# A minibinder interface on a *Gordonia* metal-binding domain protein

The starting design was a 64-residue minibinder that laid three β-strands across helices and loops of its target, a mycothiol-dependent maleylpyruvate isomerase metal-binding domain-containing protein from *Gordonia*. All structures and binding effects described here were inferred by computation, not observed in experiments.

Target sequence: MTTITRLPSDLSRLGREFDMLDTIVTMMGDERFEASADNGLPRREVIARLAHSGVELSAAVWAALDSPRTAAQPGTHATGAGESPDEVRRRLRESQRVFLDAATHLEECSPDAVINCRGVDLRPRDVVPQRIADIVLANDAVSSVWTLDEADPDSVLDALDAMVRRLEICADVAPLTITTIEGDEWTVHGGGALVHGTREFVASWLARGADDEGSLPRVRRWG

Starting binder sequence: MEELSKNAGVETLSIKKDEYKLTAIIKYQGKEYVVILIRPDRAIALGPDEELLLDIKDNKFYLR

Backbone model:
């Protein structure tokens, strides 16, 4: 058993960030939903991948509780190939329900539990923030005008944490020291080249893998 | 800043306690957009080819 003091507030914020994405995806026309976003992927595929990762994260929680769920995703996979737009939208909403069910059990984990999902090790307290990060990054990817700037400031921090955790497992990423005007600090591979700016500036750089002016180190584009 | 509400019929469909659930339909440059409130003073408009970021002031939409 572990105490996760922020769990109630994180779950509430998760709900708000998901509702924003779900509204945008639901009200987006099918033609635009099928079209490629700026990252080169069809928007439907971005959303299908988000739905799939939510089920994977949920299964990782259950595995850490020694209560594995049969995670049979019948015939549908990360890309959403063979699904209609409405089927992908429905799968997104189902992934939220599945994730919330698992997340209500996070405090049942041992204090030293490791929840591994897609090669990243998470503490129980990091699981809901990771899902929030995935949601707001997907929203930023599928909308040309809703960006991380529109997310809750705590959700921007969750996205930054998640992107840094991903960089840590990438052997080809050089050591970095990332700081913000707001006072945040991260290191990648023990620290190195300094990247400094507002949270917004740093988040945009990490999400896109480079800045528009080319003044920052290149990293692998997120998404 | 353009005043979009003067050029389109705005239809308020429902308002939830969550500020992000307001939807409306507007016309801009001959195209219809579904408008979603994202904060009390800001909205996005979802169109067939593009999205617009809108400011809200005095119950009117303005193109940012």
């Amino acid at each position: 058993m572990t105490t996760i003091t922020r769990l109630p507030s994180d779950l509430s914020r998760l709900g708000r960030e998901f509702d924003m994405l779900d509204t945008i995806v639901t009200m987006m026309g099918d033609e635009r939903f099928e079209a490629s976003a700026d990252n080169g992927l069809p928007r439907r595929e971005v959303i299908a991948r988000l739905a799939h990762s939510g089920v994977e994260l949920s299964a990782a929680v259950w595995a850490a509780l020694d209560s594995p769920r049969t995670a049979a995703q019948p015939g549908t996979h990360a890309t959403g190939a063979g699904e209609s737009p409405d089927e992908v939208r429905r799968r997104l909403r189902e992934s939220q329900r599945v994730f919330l069910d698992a997340a209500t059990h996070l405090e049942e984990c041992s204090p030293d539990a490791v929840i591994n999902c897609r090669g990243v090790d998470l503490r129980p307290r990091d699981v809901v923030p990771q899902r929030i990060a995935d949601i707001v990054l997907a929203n930023d990817a599928v909308s040309s005008v809703w960006t991380l700037d529109e997310a809750d400031p705590d959700s921007v921090l969750d996205a930054l944490d998640a992107m840094v955790r991903r960089l840590e497992i990438c052997a080809d990423v050089a050591p970095l020291t990332i700081t913000t005007i707001e006072g945040d600090e991260w290191t990648v591979h023990g620290g190195g080249a300094l990247v400094h700016g507002t949270r917004e500036f740093v988040a945009s750089w990490l999400a896109r893998g480079a800045d528009d002016e080319g003044s920052l180190p290149r990293v692998r584009r997120w998404g | 800043m353009e005043e979009l509400s003067k050029n389109a019929g705005v239809e308020t469909l429902s308002i939830k306690k969550d500020e992000y659930k307001l939807t409306a339909i507007i016309k801009y440059q001959g195209k219809e957009y579904v408008v979603i409130l994202i904060r009390p003073d800001r909205a996005i408009a979802l169109g067939p080819d593009e999205e617009l970021l809108l400011d809200i002031k005095d119950n009117k939409f303005y193109l940012r």

The centre of the interface was hydrophobic. Binder Val34 and Ile36 on strand 3, Ile44 and Leu46 on strand 4, and Leu53 on strand 5 covered a patch formed by target Thr23, Ile24, Met27 and Val145. At one edge, binder Ile38 rested against target Met20, Trp146 and Glu150, and binder Arg42 formed a salt bridge with that glutamate. At the other, binder Glu51 paired with target Arg32 and hydrogen-bonded to target Ser143 and the backbone of Ser144.

## The central strands and flanking loops

Introduced into this binder, Ile36→Thr, Ile44→Tyr and Glu51→Leu were a large setback for predicted binding. The variant could not be placed reliably on the target. Both isoleucines had lain against target Ile24, where threonine would offer less nonpolar surface and tyrosine would need more room, and leucine could not reproduce the polar bonds of Glu51. Any of these changes may have contributed.

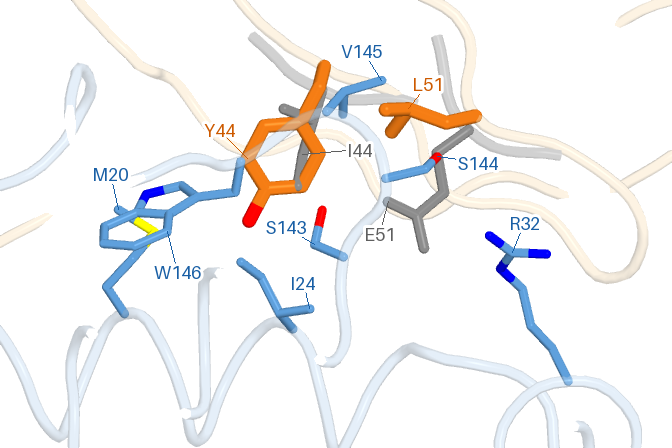
Glu51→Leu and Ile44→Tyr laid onto the earlier pose, with old side chains gray, new ones orange, and target residues, including Ile24, Arg32 and Val145, blue. Only one of the repeated predictions is pictured each time, with dashes for its possible hydrogen bonds; the text follows the consensus of the predictions, so the two can differ.

In the computational screen, Arg39→Lys with Asp49→Glu was predicted to leave binding about unchanged. Lys39 formed a salt bridge with target Glu150, which the arginine had only grazed, but this brought no evident net benefit. Binder position 49 kept its hydrogen bond to target Arg32, as was reasonable for a bond made through the backbone. Neither mutation was retained.

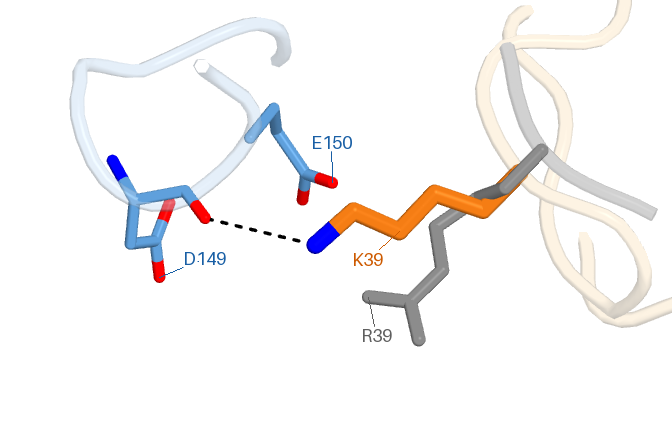
Arg39→Lys beside target Asp149 and Glu150.

For Tyr20→Ile, Lys21→Tyr and Leu46→Arg, the prediction was a large setback. No dependable pose emerged. Binder positions 20 and 21 had made little or no contact, whereas Leu46 had rested on target Ile24 and Met27. Placing a charge on that nonpolar surface was the likeliest cause, although it was not tested alone.

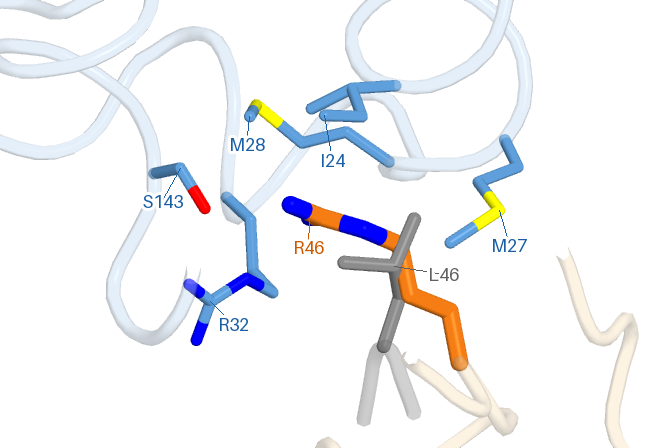
Leu46→Arg with target Ile24, Met27 and Arg32.

Together, Glu51→Arg and Leu52→Phe were a severe setback for modelled binding. The binder's placement was again uncertain. Leu52 had scarcely reached target Val145, so suspicion fell on the charge reversal at binder position 51, which would turn attraction to target Arg32 into repulsion.

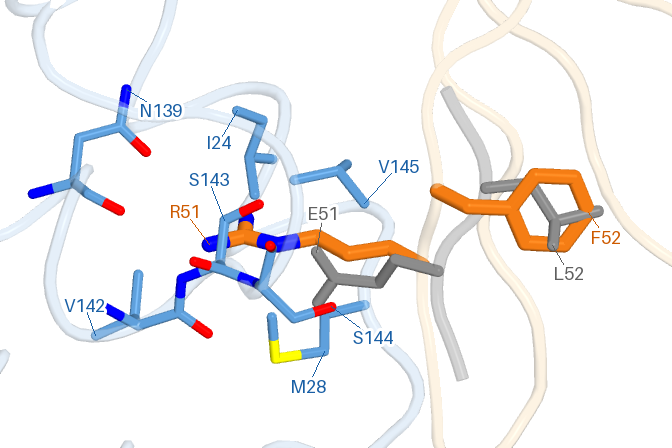
Glu51→Arg and Leu52→Phe laid onto the earlier pose, near target Ser143, Ser144 and Val145.

## The edges at target Arg32 and Glu150

The mutations Arg42→Thr and Glu51→Asp were predicted to leave binding much as it was. Thr42 gave up the salt bridge to target Glu150. The shorter Asp51 still paired with target Arg32 and hydrogen-bonded to target Ser144, while the backbone bond to Arg32 passed from binder Asp49 to Gly47. The Arg42 bridge therefore appeared dispensable in this setting, and the starting design remained the best so far.

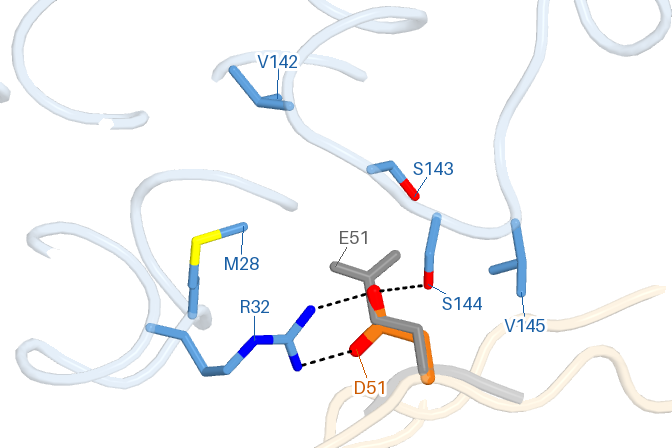
Glu51→Asp among target Arg32, Ser144 and Val145.

The computed result for Glu50→Ile with Glu51→Asp was a neutral change. Asp51 again preserved the salt bridge to target Arg32, which binder position 50 only brushed as either glutamate or isoleucine. The variant was not kept, but it supported the view that this site accepted a carboxylate on a shorter side chain.

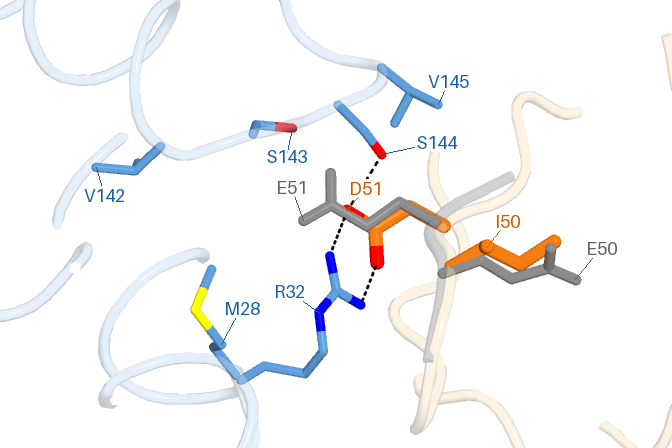
Glu51→Asp and Glu50→Ile near target Arg32, Ser143 and Ser144.

Introduced as a pair, Ile38→Phe and Glu51→Tyr were a large setback for predicted binding. Phe38 touched the same target residues as the isoleucine. Tyr51 lay against target Met28, Arg32, Ser143 and Val145 without the glutamate's polar bonds, and binder Ile36 and Ile44 lost contact with target Ile24. The bulkier rings may have disturbed the seating of the sheet, outweighing new contacts from binder Tyr20 and Lys21 to target Asp19.

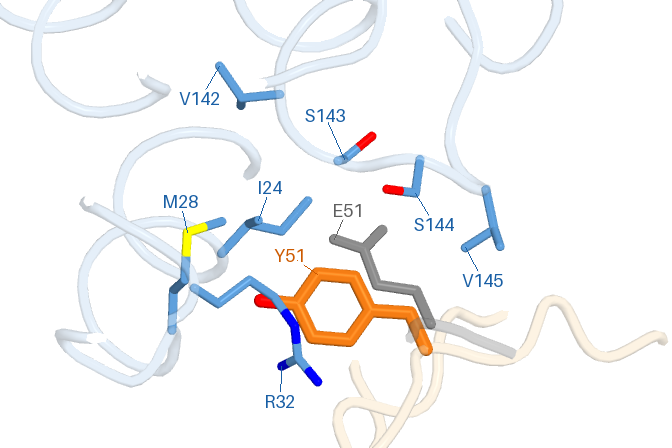
Glu51→Tyr among target Met28, Arg32, Ser143 and Val145.

In the screen, Arg42→Lys, Glu50→Tyr and Leu52→Tyr were predicted to weaken binding greatly. Lys42 maintained the salt bridge to target Glu150, and the tyrosines, like their predecessors, made only glancing contact with target Arg32 and Val145. The contacts did not explain this result.

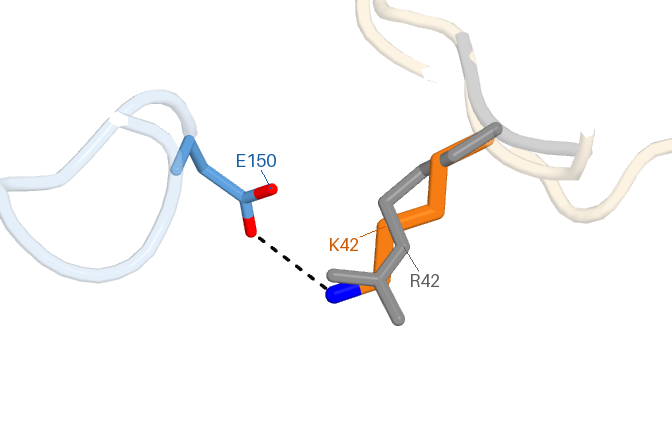
Arg42→Lys opposite target Glu150.

For Arg42→Asn, Leu46→Ser and Glu51→Gln, the prediction was a setback. The binder shifted, Asn42 lost hold of target Glu150, and Ser46 touched target Ile24 but no longer Met27. Gln51 hydrogen-bonded along the target loop from Ser143 to Trp146 but lacked the salt bridge to target Arg32. Since removal of binder Arg42 had been tolerated earlier, reduced hydrophobic cover at position 46 was a plausible contributor, though the effects could not be separated.

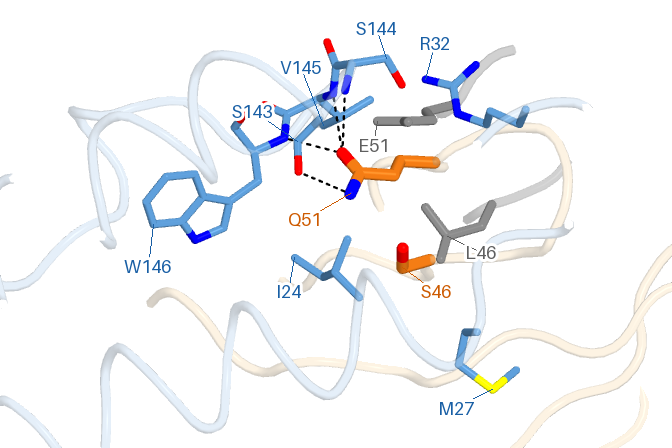
Glu51→Gln and Leu46→Ser with target Ile24, Met27, Arg32 and Ser143.

## The surfaces around target Met20 and Val145

Introduced into the starting design, Ile38→Gln and Leu53→Ala were an improvement for predicted binding, and this variant became the best design so far. Gln38 stayed against target Met20 while releasing Trp146 and Glu150, and the small Ala53 still reached target Val145. Salt bridges appeared between binder Lys21 and target Asp19 and between binder Arg42 and target Asp149, although binder Ile36 and Ile44 left target Ile24. Less hydrophobic bulk at these margins may have let the sheet settle differently, but neither mutation could be credited alone.

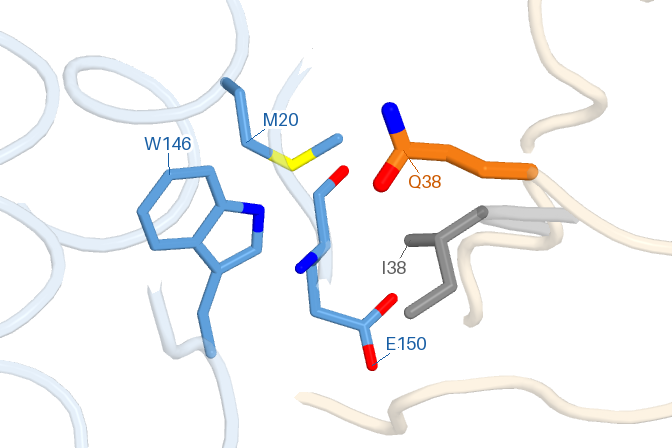
Ile38→Gln near target Met20, Trp146 and Glu150, with the old binder laid onto the new pose.

On that background, Ala53→Leu with Arg64→Glu was predicted to weaken binding, and the pair was discarded. Despite its size, the restored leucine made less contact with target Val145 than alanine had. Binder Arg64 had lain just within reach of target Glu150, whereas Glu64 made no lasting contact. A poorer fit at position 53, repulsion between the acids, or both could have accounted for the loss.

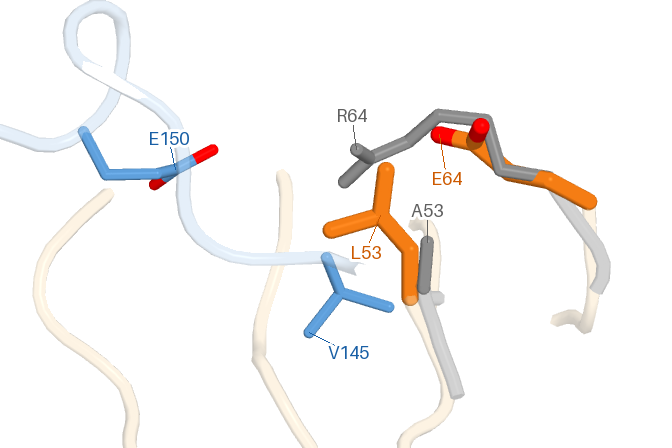
Ala53→Leu and Arg64→Glu with target Val145 and Glu150.

The computed result for Leu37→Gly with Gly47→Ser was an improvement, and both mutations were carried forward. Neither position had contributed much direct contact, and afterwards Gly37 merely skimmed target Met20, as Ser47 did target Met27 and Arg32. Nearby, however, binder Ile36 regained target Ile24, and binder Gln38 formed hydrogen bonds to target Glu17 and the backbone of Glu150. The benefit thus seemed indirect, perhaps because glycine gave the end of strand 3 more freedom to adjust.

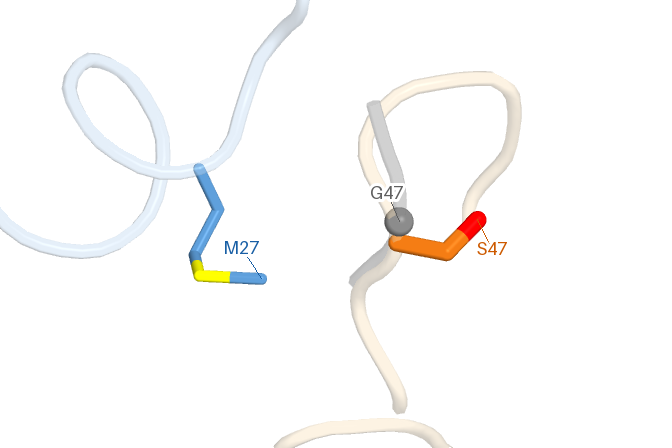
Gly47→Ser beside target Met27.

## The loops and the polar rim

Added to the best design so far, Gln38→Tyr and Glu51→Asn were a neutral change for predicted binding and were not retained. Tyr38 exchanged the glutamine's contacts for a position against target Arg16 and Asp19, with a hydrogen bond to the latter. Asn51 lost the glutamate's salt bridge and hydrogen bonds and hardly engaged the target. Either a small polar residue was tolerable there, or a gain at position 38 masked its cost.

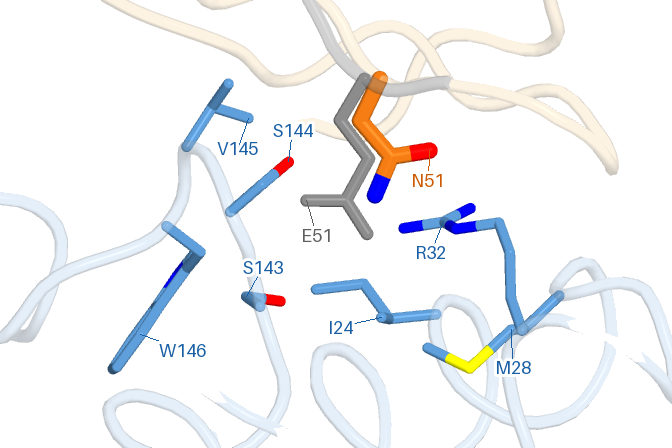
Glu51→Asn near target Ile24, Arg32 and Val145.

In the screen, Arg42→His with Glu50→Asp was predicted to leave binding essentially unchanged. His42 remained against target Asp149 and Glu150, replacing salt bridges to both with a hydrogen bond to Glu150, and binder position 50 stayed at the fringe of target Arg32. Although not adopted, the variant again suggested that position 42 did not require a full positive charge.

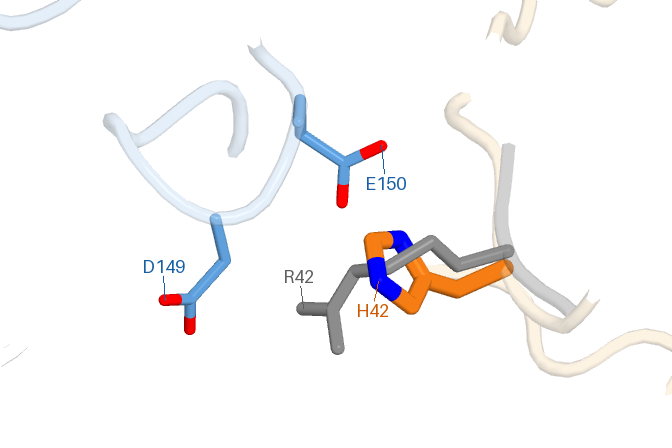
Arg42→His opposite target Asp149 and Glu150.

For Val34→Leu, Gln38→Tyr and Arg39→Lys, the prediction was an improvement, and all three were kept. Leu34 presented a larger aliphatic group to target Met27. Tyr38 again lay against target Arg16 and hydrogen-bonded to target Asp19, a setting suited to a flat ring bearing a hydroxyl. Lys39 gave up the arginine's salt bridge to target Glu200 but added target Glu150 to its backbone hydrogen bonds with Asp149 and Ala151, as a compact ammonium group can do among carbonyls. These changes apparently outweighed the lost bridge from binder Arg42 to target Asp149, although their individual shares were unresolved.

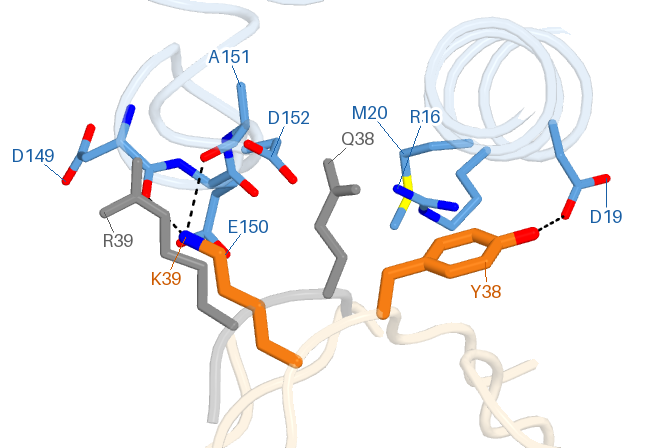
Arg39→Lys and Gln38→Tyr with target Arg16, Asp19, Asp149, Glu150 and Ala151.

Introduced into that design, Tyr20→Lys, Pro48→Ile and Glu51→Leu were a large setback for modelled binding and were discarded. Lys20 brought a positive charge close to target Arg16, where the tyrosine had rested, while Ile48 preserved the backbone hydrogen bond to target Gly29. Leu51 touched target Ile24 and Val145 but forfeited the polar network around target Arg32 and Ser143. Both the repulsion and the unsatisfied polar groups were plausible causes.

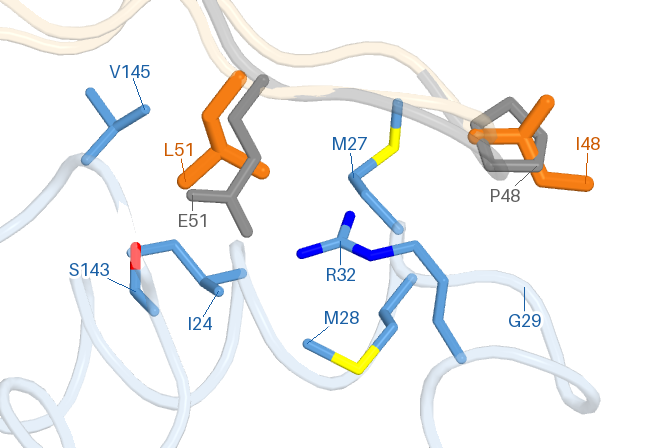
Glu51→Leu and Pro48→Ile near target Ile24, Gly29, Arg32 and Val145.

## The interface as a whole

The best design overall carried Val34→Leu, Leu37→Gly, Ile38→Tyr, Arg39→Lys, Gly47→Ser and Leu53→Ala. It was predicted to bind far better than the starting design, and its interface was modelled with confidence.

Final binder sequence: MEELSKNAGVETLSIKKDEYKLTAIIKYQGKEYLVIGYKPDRAIALSPDEELALDIKDNKFYLR

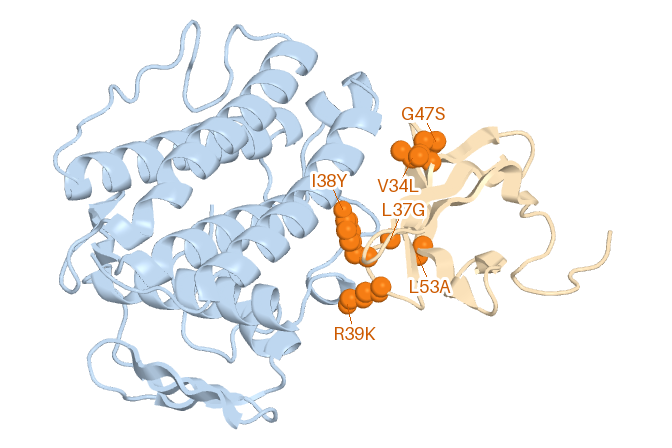
The final complex, with the target pale blue, the binder pale orange, and side chains that differ from the start as orange spheres.

The predictions favored an aliphatic centre, with binder Leu34, Ile36, Ile44 and Leu46 covering target Met20, Thr23, Ile24, Met27, Val145 and Trp146. Beside it, they favored an acid at binder position 51, facing target Arg32 and the serine loop. Glutamate and aspartate both served, and asparagine was tolerated in the variant that also introduced Tyr38. At the rim, the preferred design set binder Tyr20, Lys21 and Tyr38 against target Arg16 or Asp19, and binder Lys39, Arg42 and Arg64 against the acidic loop around target Glu150, although Arg42 appeared replaceable. Small residues at binder positions 37, 47 and 53 accompanied predicted gains.

The predictions disfavored variants with polar or charged substitutions in the binder's aliphatic centre, with leucine, tyrosine or arginine at position 51, with an aromatic residue at position 52, or with a positive charge beside target Arg16. Because every variant combined mutations, each of these preferences remained an inference about a residue in its context.